A phenylalanine projects from a strand of the target, a cupin domain-containing protein from Actinomycetota, amid largely hydrophobic neighbours. A helical minibinder of 64 residues is modelled against this surface.

Target sequence: MSDDRKMGAIASRVLFENERIRVWEMKLAPGERSDLHRHDHDYVMIQLDGDKVAADFEPDSQDVFGGADLGRVEGEVAFGNVIFAEKGGIETAINIGQKTFHEFVVELLD

Starting binder: SILENLFKAFEKYMKKNIKDEKLSRRLKELYEEIEKESSSNPRDDILDFLKSVAILLRESKKSQ

A model of the two together, with the target as the first chain:
């Protein structure tokens, strides 16, 4: 049996890449969700605008935040936040704030 | 500043995963150059930094 979940892009669009990094832009209006996606690379998030964002984790996601039952992890957004994350997460991002969420996402390619 | 946060994040990554002192020094020089020439648009400064890091990482691999 195949997995019925459809995995989409990790962010909104690719800005540029070479063989060592891929730089994405993510932009979510208030209440908007990303596609369900899997992080196959370690990555860096660079927050540019927004107030509050969440990630809804799939039950089979790698436990990147140390919770036995991840569910939803919420975070405050501020300009200039730089967050490193390890690969293995399977999640949907959601803008749970009132401002447009805007960030760059840098994948670290092997 | 956001450029400083970016520099620190990539410096930590490089020291942990690549362990090349020349690369870390080149990254610091890059950060200082971009900060000195910074524009009125932080978005452009961030992208310039990232494009330079992409090149730096490619070059470090080829020097092996």
């Amino acid at each position: 049996m195949s997995d019925d979940r459809k995995m989409g892009a990790i962010a909104s669009r690719v800005l540029f890449e070479n063989e060592r990094i891929r730089v994405w832009e993510m932009k979510l209006a208030p209440g908007e969700r990303s596609d369900l996606h899997r992080h196959d690379h370690d990555y860096v998030m660079i927050q540019l605008d927004g107030d509050k964002v969440a990630a809804d984790f799939e039950p089979d996601s790698q436990d990147v935040f140390g919770g036995a039952d991840l569910g939803r992890v919420e975070g405050e957004v501020a300009f200039g936040n730089v967050i490193f994350a390890e690969k293995g997460g399977i999640e949907t991002a959601i803008n749970i704030g009132q401002k447009t969420f805007h960030e760059f996402v840098v994948e670290l390619l092997d | 500043s956001i450029l400083e946060n970016l520099f620190k994040a990539f410096e930590k990554y490089m020291k942990k995963n690549i362990k090349d002192e020349k690369l870390s020094r080149r990254l610091k020089e890059l950060y200082e150059e971009i900060e000195k020439e910074s524009s009125s648009n932080p978005r452009d400064d961030i992208l310039d930094f990232l494009k330079s890091v992409a090149i730096l990482l490619r070059e470090s691999k080829k020097s092996q």

That phenylalanine is target Phe104, which meets the binder's third helix. All structures and outcomes here are computed, and none has been tested experimentally. Each mutant is compared with the parent sequence, the best design up to that point. Residues belong to the binder unless assigned to the target.

## Mutant 1

Tryptophan in place of Leu6, histidine in place of Arg43 and leucine in place of Arg58 alter both contacting helices. Leu6 touches target Ile46 and Val82, Arg43 lies against target Phe104 near the like-charged target Arg13, and Arg58 pairs with target Glu19. The set is predicted to be tolerated, and the parent stays. Trp6 meets target Val44 and Ile46, His43 target Leu48, and Leu58 target Glu19 and Arg20, so new packing may offset the lost salt bridge.

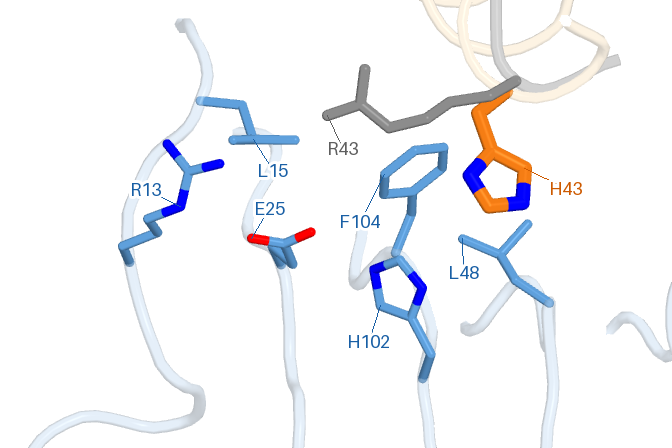
Histidine (orange) in place of Arg43 (gray), with target residues in blue, including Arg13, Leu48 and Phe104. Each close-up shows one of several predicted models, with close polar atoms joined by dashes; only those that persist from model to model count as bonds in the text.

## Mutant 2

Serine in place of Asn5 accompanies phenylalanine in place of Tyr13. In the first helix, Asn5 hydrogen-bonds to the backbone of target Gly80 and touches target Val82, while Tyr13 rests on target Leu108. The mutant ranks far worse, with no reliable placement. Serine may be too short for that bond, or the tyrosine hydroxyl may matter.

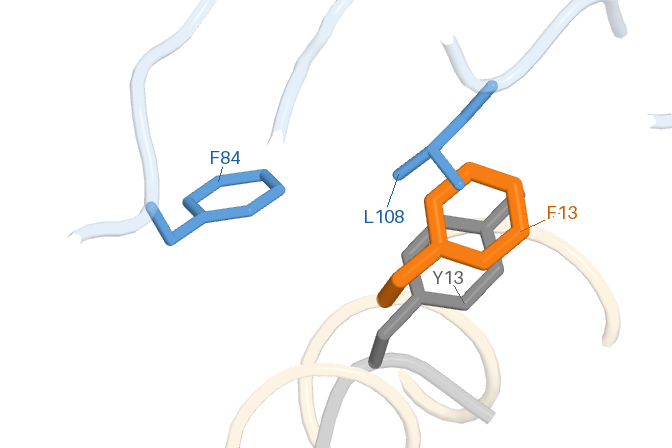
Phenylalanine in place of Tyr13, with target Phe84 and Leu108.

## Mutant 3

Glutamate in place of Arg43, beside target Phe104, joins leucine in place of Lys51, which contacts target Phe16. The pair is predicted to be severely damaging. The binder's position becomes uncertain, leaving no contacts to implicate either replacement.

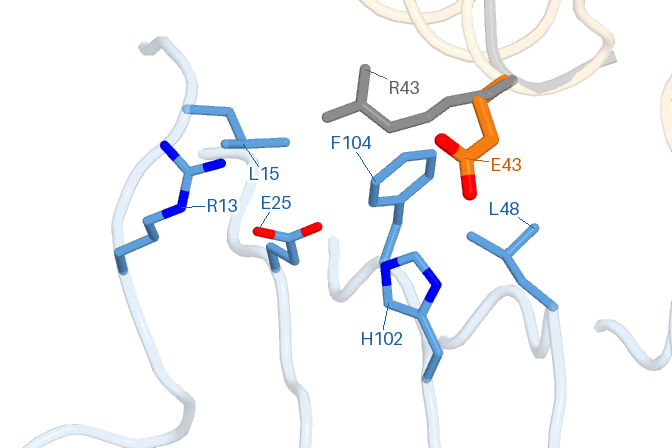
Glutamate in place of Arg43, with target Arg13, Glu25 and Phe104.

## Mutant 4

The third helix takes leucine in place of Ile46 and threonine in place of Leu50. Both original residues touch the target's own Ile46; the first also meets target Phe104, the second target Val23 and Val106. This ranks far worse and yields no dependable complex. Small, polar threonine probably suits this hydrophobic centre poorly, though leucine's different branching could contribute.

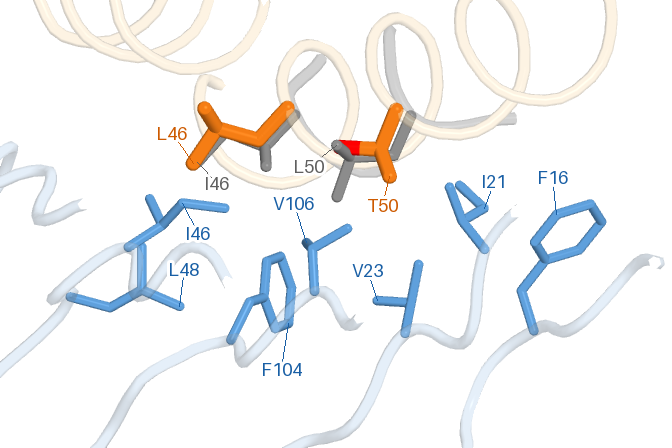
Leucine in place of Ile46 and threonine in place of Leu50, with target Val23, Ile46, Phe104 and Val106.

## Mutant 5

Proline in place of Lys16, which has no lasting target contact, comes with lysine in place of Arg43 and arginine in place of Lys51, the neighbours of target Phe104 and Phe16 respectively. Heavy damage is predicted, and the docking is unresolved. Proline may disrupt the first helix, but its effect is not isolated.

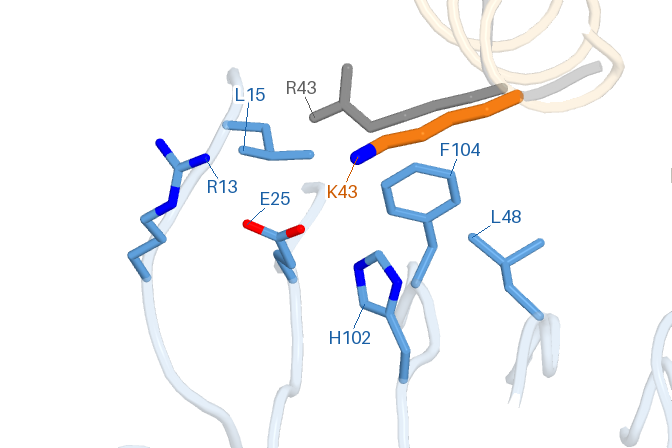
Lysine in place of Arg43, with target Arg13, Glu25 and Phe104.

## Mutant 6

Valine in place of Ala9, which only grazes target Val82, is combined with arginine in place of both Lys16 and Lys62, neither in regular target contact. The mutant ranks far better and becomes the parent sequence. Val9 fits against target Val44 and Val82, and Phe10 gains target Leu108. Neither arginine engages the target steadily, so fuller hydrophobic packing is the likeliest explanation.

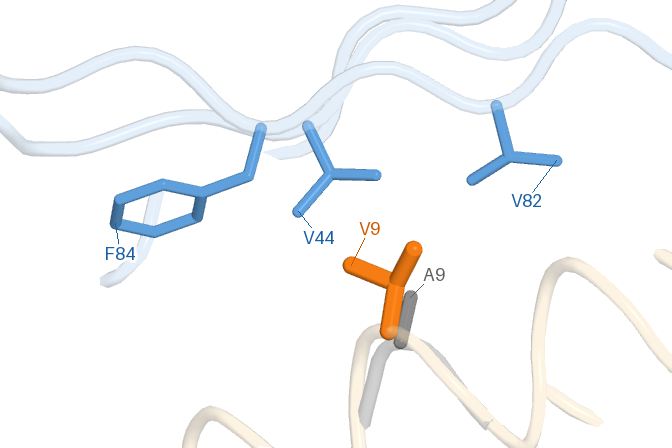
Valine in place of Ala9, with target Val44, Val82 and Phe84.

## Mutant 7

Isoleucine in place of Leu47, arginine in place of Lys51 and glutamate in place of Lys61 alter residues touching target Phe104, Phe16 and Arg20, respectively. Together they are predicted to be highly damaging, and no trustworthy arrangement emerges. Every replacement of Lys51 so far accompanies a steep fall, though never alone.

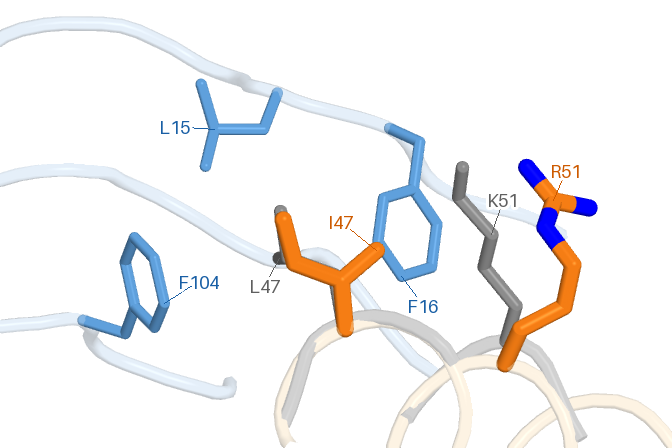
Isoleucine in place of Leu47 and arginine in place of Lys51, overlaid on the parent's pose, with target Phe16 and Phe104.

## Mutant 8

Here tyrosine stands in place of Phe10, which contacts target Val44 and Leu108, and lysine in place of Leu47, which contacts target Phe104. The result ranks far worse, without a settled binding mode. Both replacements bring polar groups to nonpolar contacts, plausibly at a cost in desolvation.

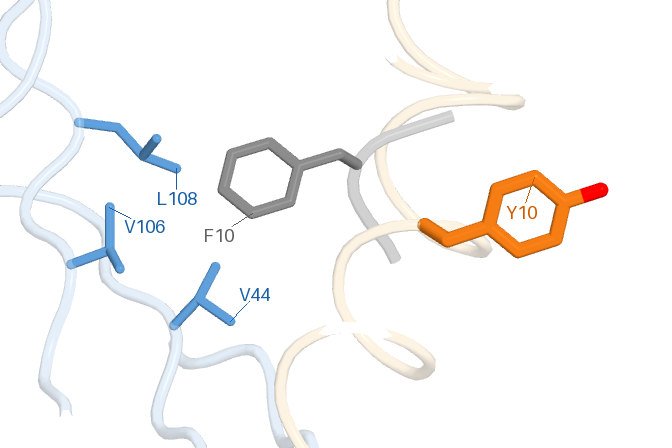
Tyrosine in place of Phe10, overlaid on the parent's pose, with target Val44, Val106 and Leu108.

## Mutant 9

Proline in place of Arg43 is paired with glutamate in place of Leu57. Arg43, still beside target Phe104 and Arg13, now forms a salt bridge with target Glu25; Leu57 meets target Arg20 through packing and a backbone hydrogen bond. The predicted damage is large, and the binder cannot be placed with confidence. A distorted helix or lost leucine packing could be responsible.

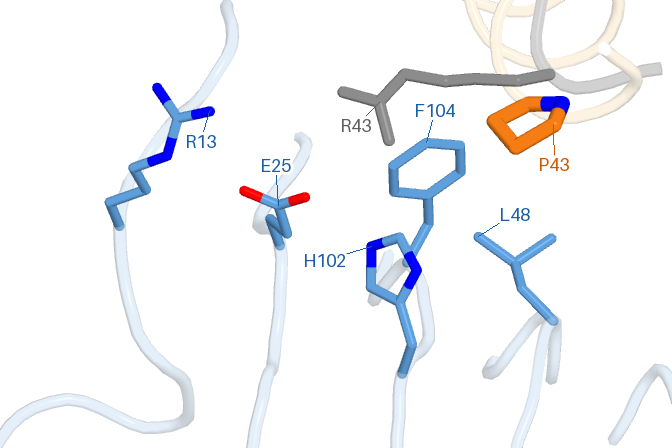
Proline in place of Arg43, with target Arg13, Glu25 and Phe104.

## Mutant 10

Isoleucine in place of Leu23, a second-helix residue without steady target contact, joins glutamate in place of Arg43, near target Arg13, Glu25 and Phe104. The combination is predicted to be advantageous and is carried forward as the parent. Glu43 lies against target Leu48 and Phe104, while Ile23 stays off the interface. Relief of repulsion from target Arg13 may outweigh the lost salt bridge, although Ile23 could help indirectly. In hindsight, Leu51 is the likelier problem in mutant 3.

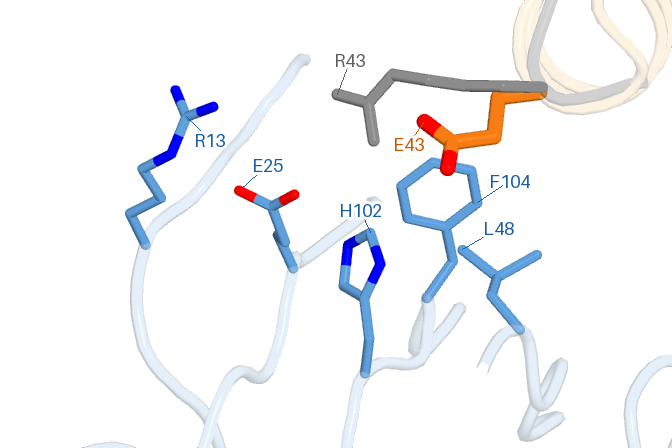
Glutamate in place of Arg43, with target Arg13, Leu48 and Phe104.

## Mutant 11

Leucine in place of Glu11, which makes no persistent target contact, accompanies valine in place of Arg58, which leans on target Glu19. The ranking hardly moves, and the parent is retained. Val58 touches target Glu19 and Arg20, suggesting that this loop contact needs no positive charge.

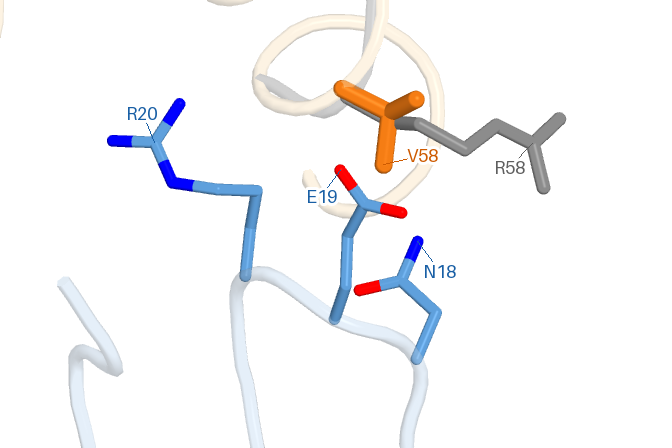
Valine in place of Arg58, with target Glu19 and Arg20.

## Mutant 12

This mutant has isoleucine in place of Val9, histidine in place of Ala54 and leucine in place of Arg62. Val9 contacts target Val44 and Val82; Ala54 touches target Ile21 and makes a backbone hydrogen bond with target Asn18; Arg62 now pairs with target Glu19. It ranks far worse, its placement unreliable. Crowding at position 9 or 54 is plausible, as is a cost from losing the salt bridge.

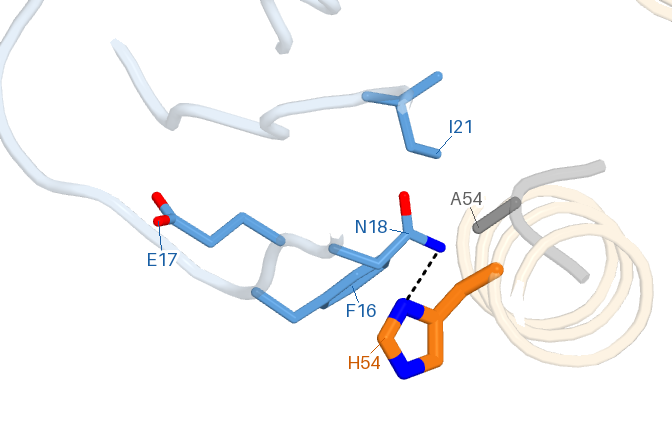
Histidine in place of Ala54, with target Phe16, Asn18 and Ile21.

## Mutant 13

Arginine in place of Ile18 and tyrosine in place of Ile55 change residues that just brush target Arg20 and Asn18, respectively. The pair is predicted to be damaging. Arg18 holds no target contact and Tyr55 remains marginal. Arg58 gains a salt bridge with target Glu19, but Tyr13 loses a hydrogen bond to target Asp110 and Lys61 leaves target Arg20, perhaps reflecting a shift at this edge.

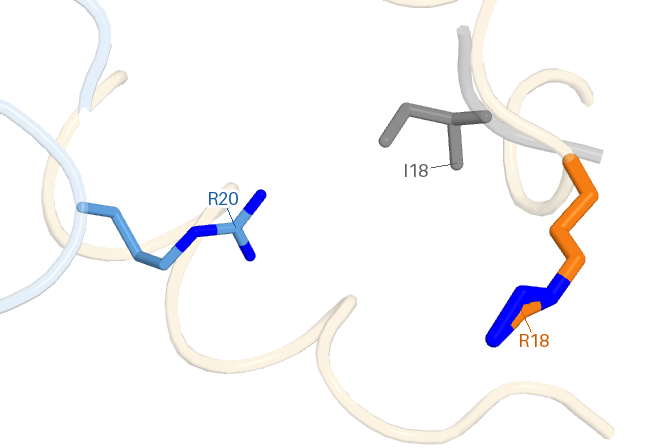
Arginine in place of Ile18, with target Arg20.

## Mutant 14

Lysine in place of Ser38, a loop residue off the interface, comes with valine in place of Arg58, beside target Glu19. Both are predicted to be tolerated together, leaving the parent unchanged. Val58 again adds target Arg20. Tyr13 loses its bond to target Asp110, so that loss alone probably does not explain mutant 13.

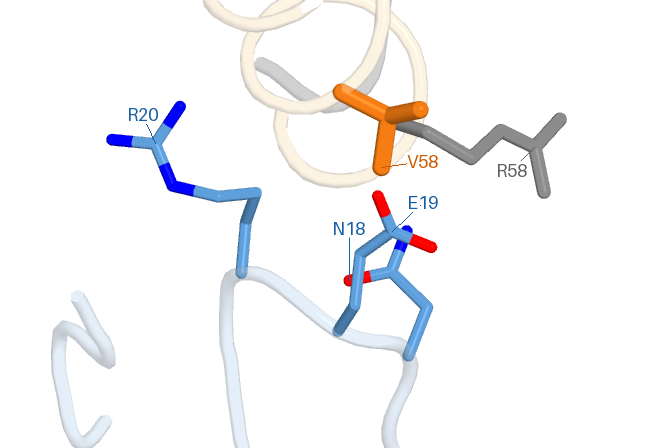
Valine in place of Arg58, with target Asn18, Glu19 and Arg20.

## Mutant 15

Valine in place of Glu43 and methionine in place of Leu47 alter two contacts with target Phe104; Glu43 also touches target Leu48. The mutant ranks level with the parent, which stays. Both new residues retain target Phe104, target Leu48 is released, and Met47 and Leu50 reach target Phe16. A negative charge at position 43 therefore seems dispensable.

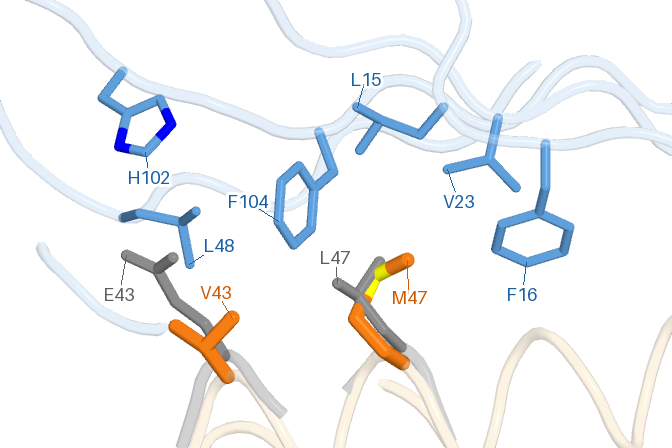
Valine in place of Glu43 and methionine in place of Leu47, with target Phe16, Leu48 and Phe104.

## Mutant 16

Alanine in place of Val9, which sits against target Val44 and Val82, joins lysine in place of Ser24, away from the interface. This ranks worse. Ala9 scarcely reaches target Val82, Leu6 loses that residue, and Phe10 loses target Val44 and Val106. Together with mutant 6, this suggests that valine also helps seat its neighbours.

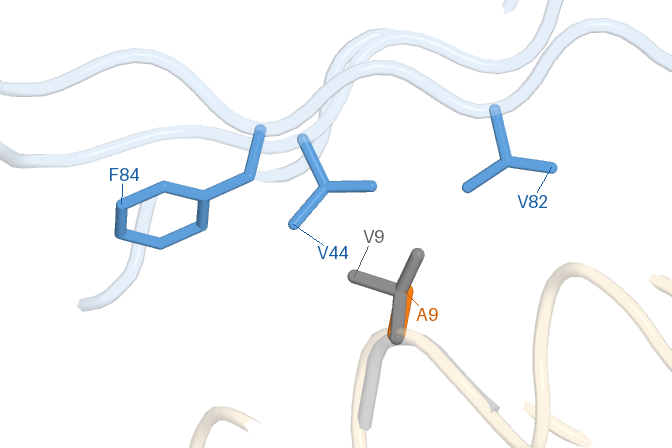
Alanine in place of Val9, with target Val44 and Val82.

## Mutant 17

Isoleucine in place of Val9, beside target Val44 and Val82, is combined with glutamate in place of Leu50, which covers target Val23, Ile46 and Val106. The prediction is strongly damaging, with no credible docking. Burying a carboxylate is the likely cause, though isoleucine, also present in mutant 12, remains suspect.

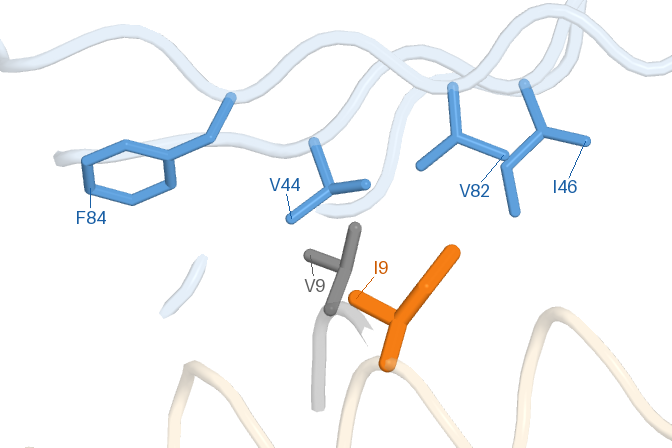
Isoleucine in place of Val9, with target Val44, Ile46 and Val82.

## What the predictions favor

The best design is mutant 10, which ranks far better than the start and has a confidently predicted interface. It carries Val9, Arg16, Ile23, Glu43 and Arg62.

Final binder: SILENLFKVFEKYMKRNIKDEKISRRLKELYEEIEKESSSNPEDDILDFLKSVAILLRESKRSQ

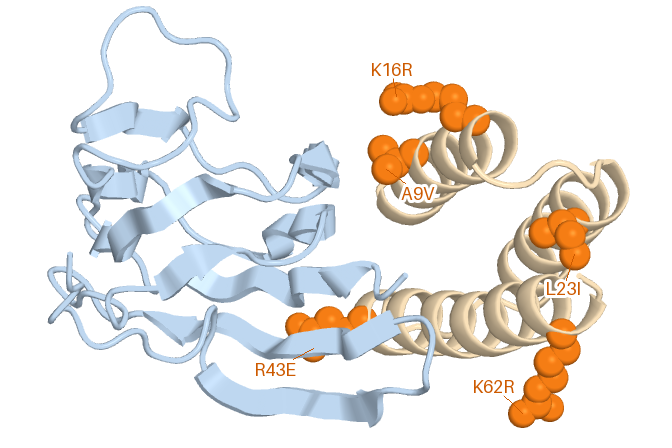
The final complex, with the target pale blue, the binder pale orange and side chains differing from the start as orange spheres.

The predictions favor nonpolar coverage of the target's strands: Ile2, Leu6, Val9 and Phe10 across target Val44, Ile46, Val82 and Leu108, and Ile46, Leu47 and Leu50 across target Val23, Phe104 and Val106. Valine appears best sized for position 9, and methionine is accommodated at 47. Position 43, near target Arg13, accepts glutamate or valine and seems better without arginine.

Around this core, the preferred design keeps Asn5 at target Gly80, Tyr13 at target Leu108, Lys51 at target Phe16, a small Ala54 at target Ile21, and Leu57 at target Arg20, while position 58 is permissive. Although the evidence comes from combined replacements, the predictions argue against polar or charged side chains at 10, 47 and 50, extra bulk at 54, and proline in the contacting helices.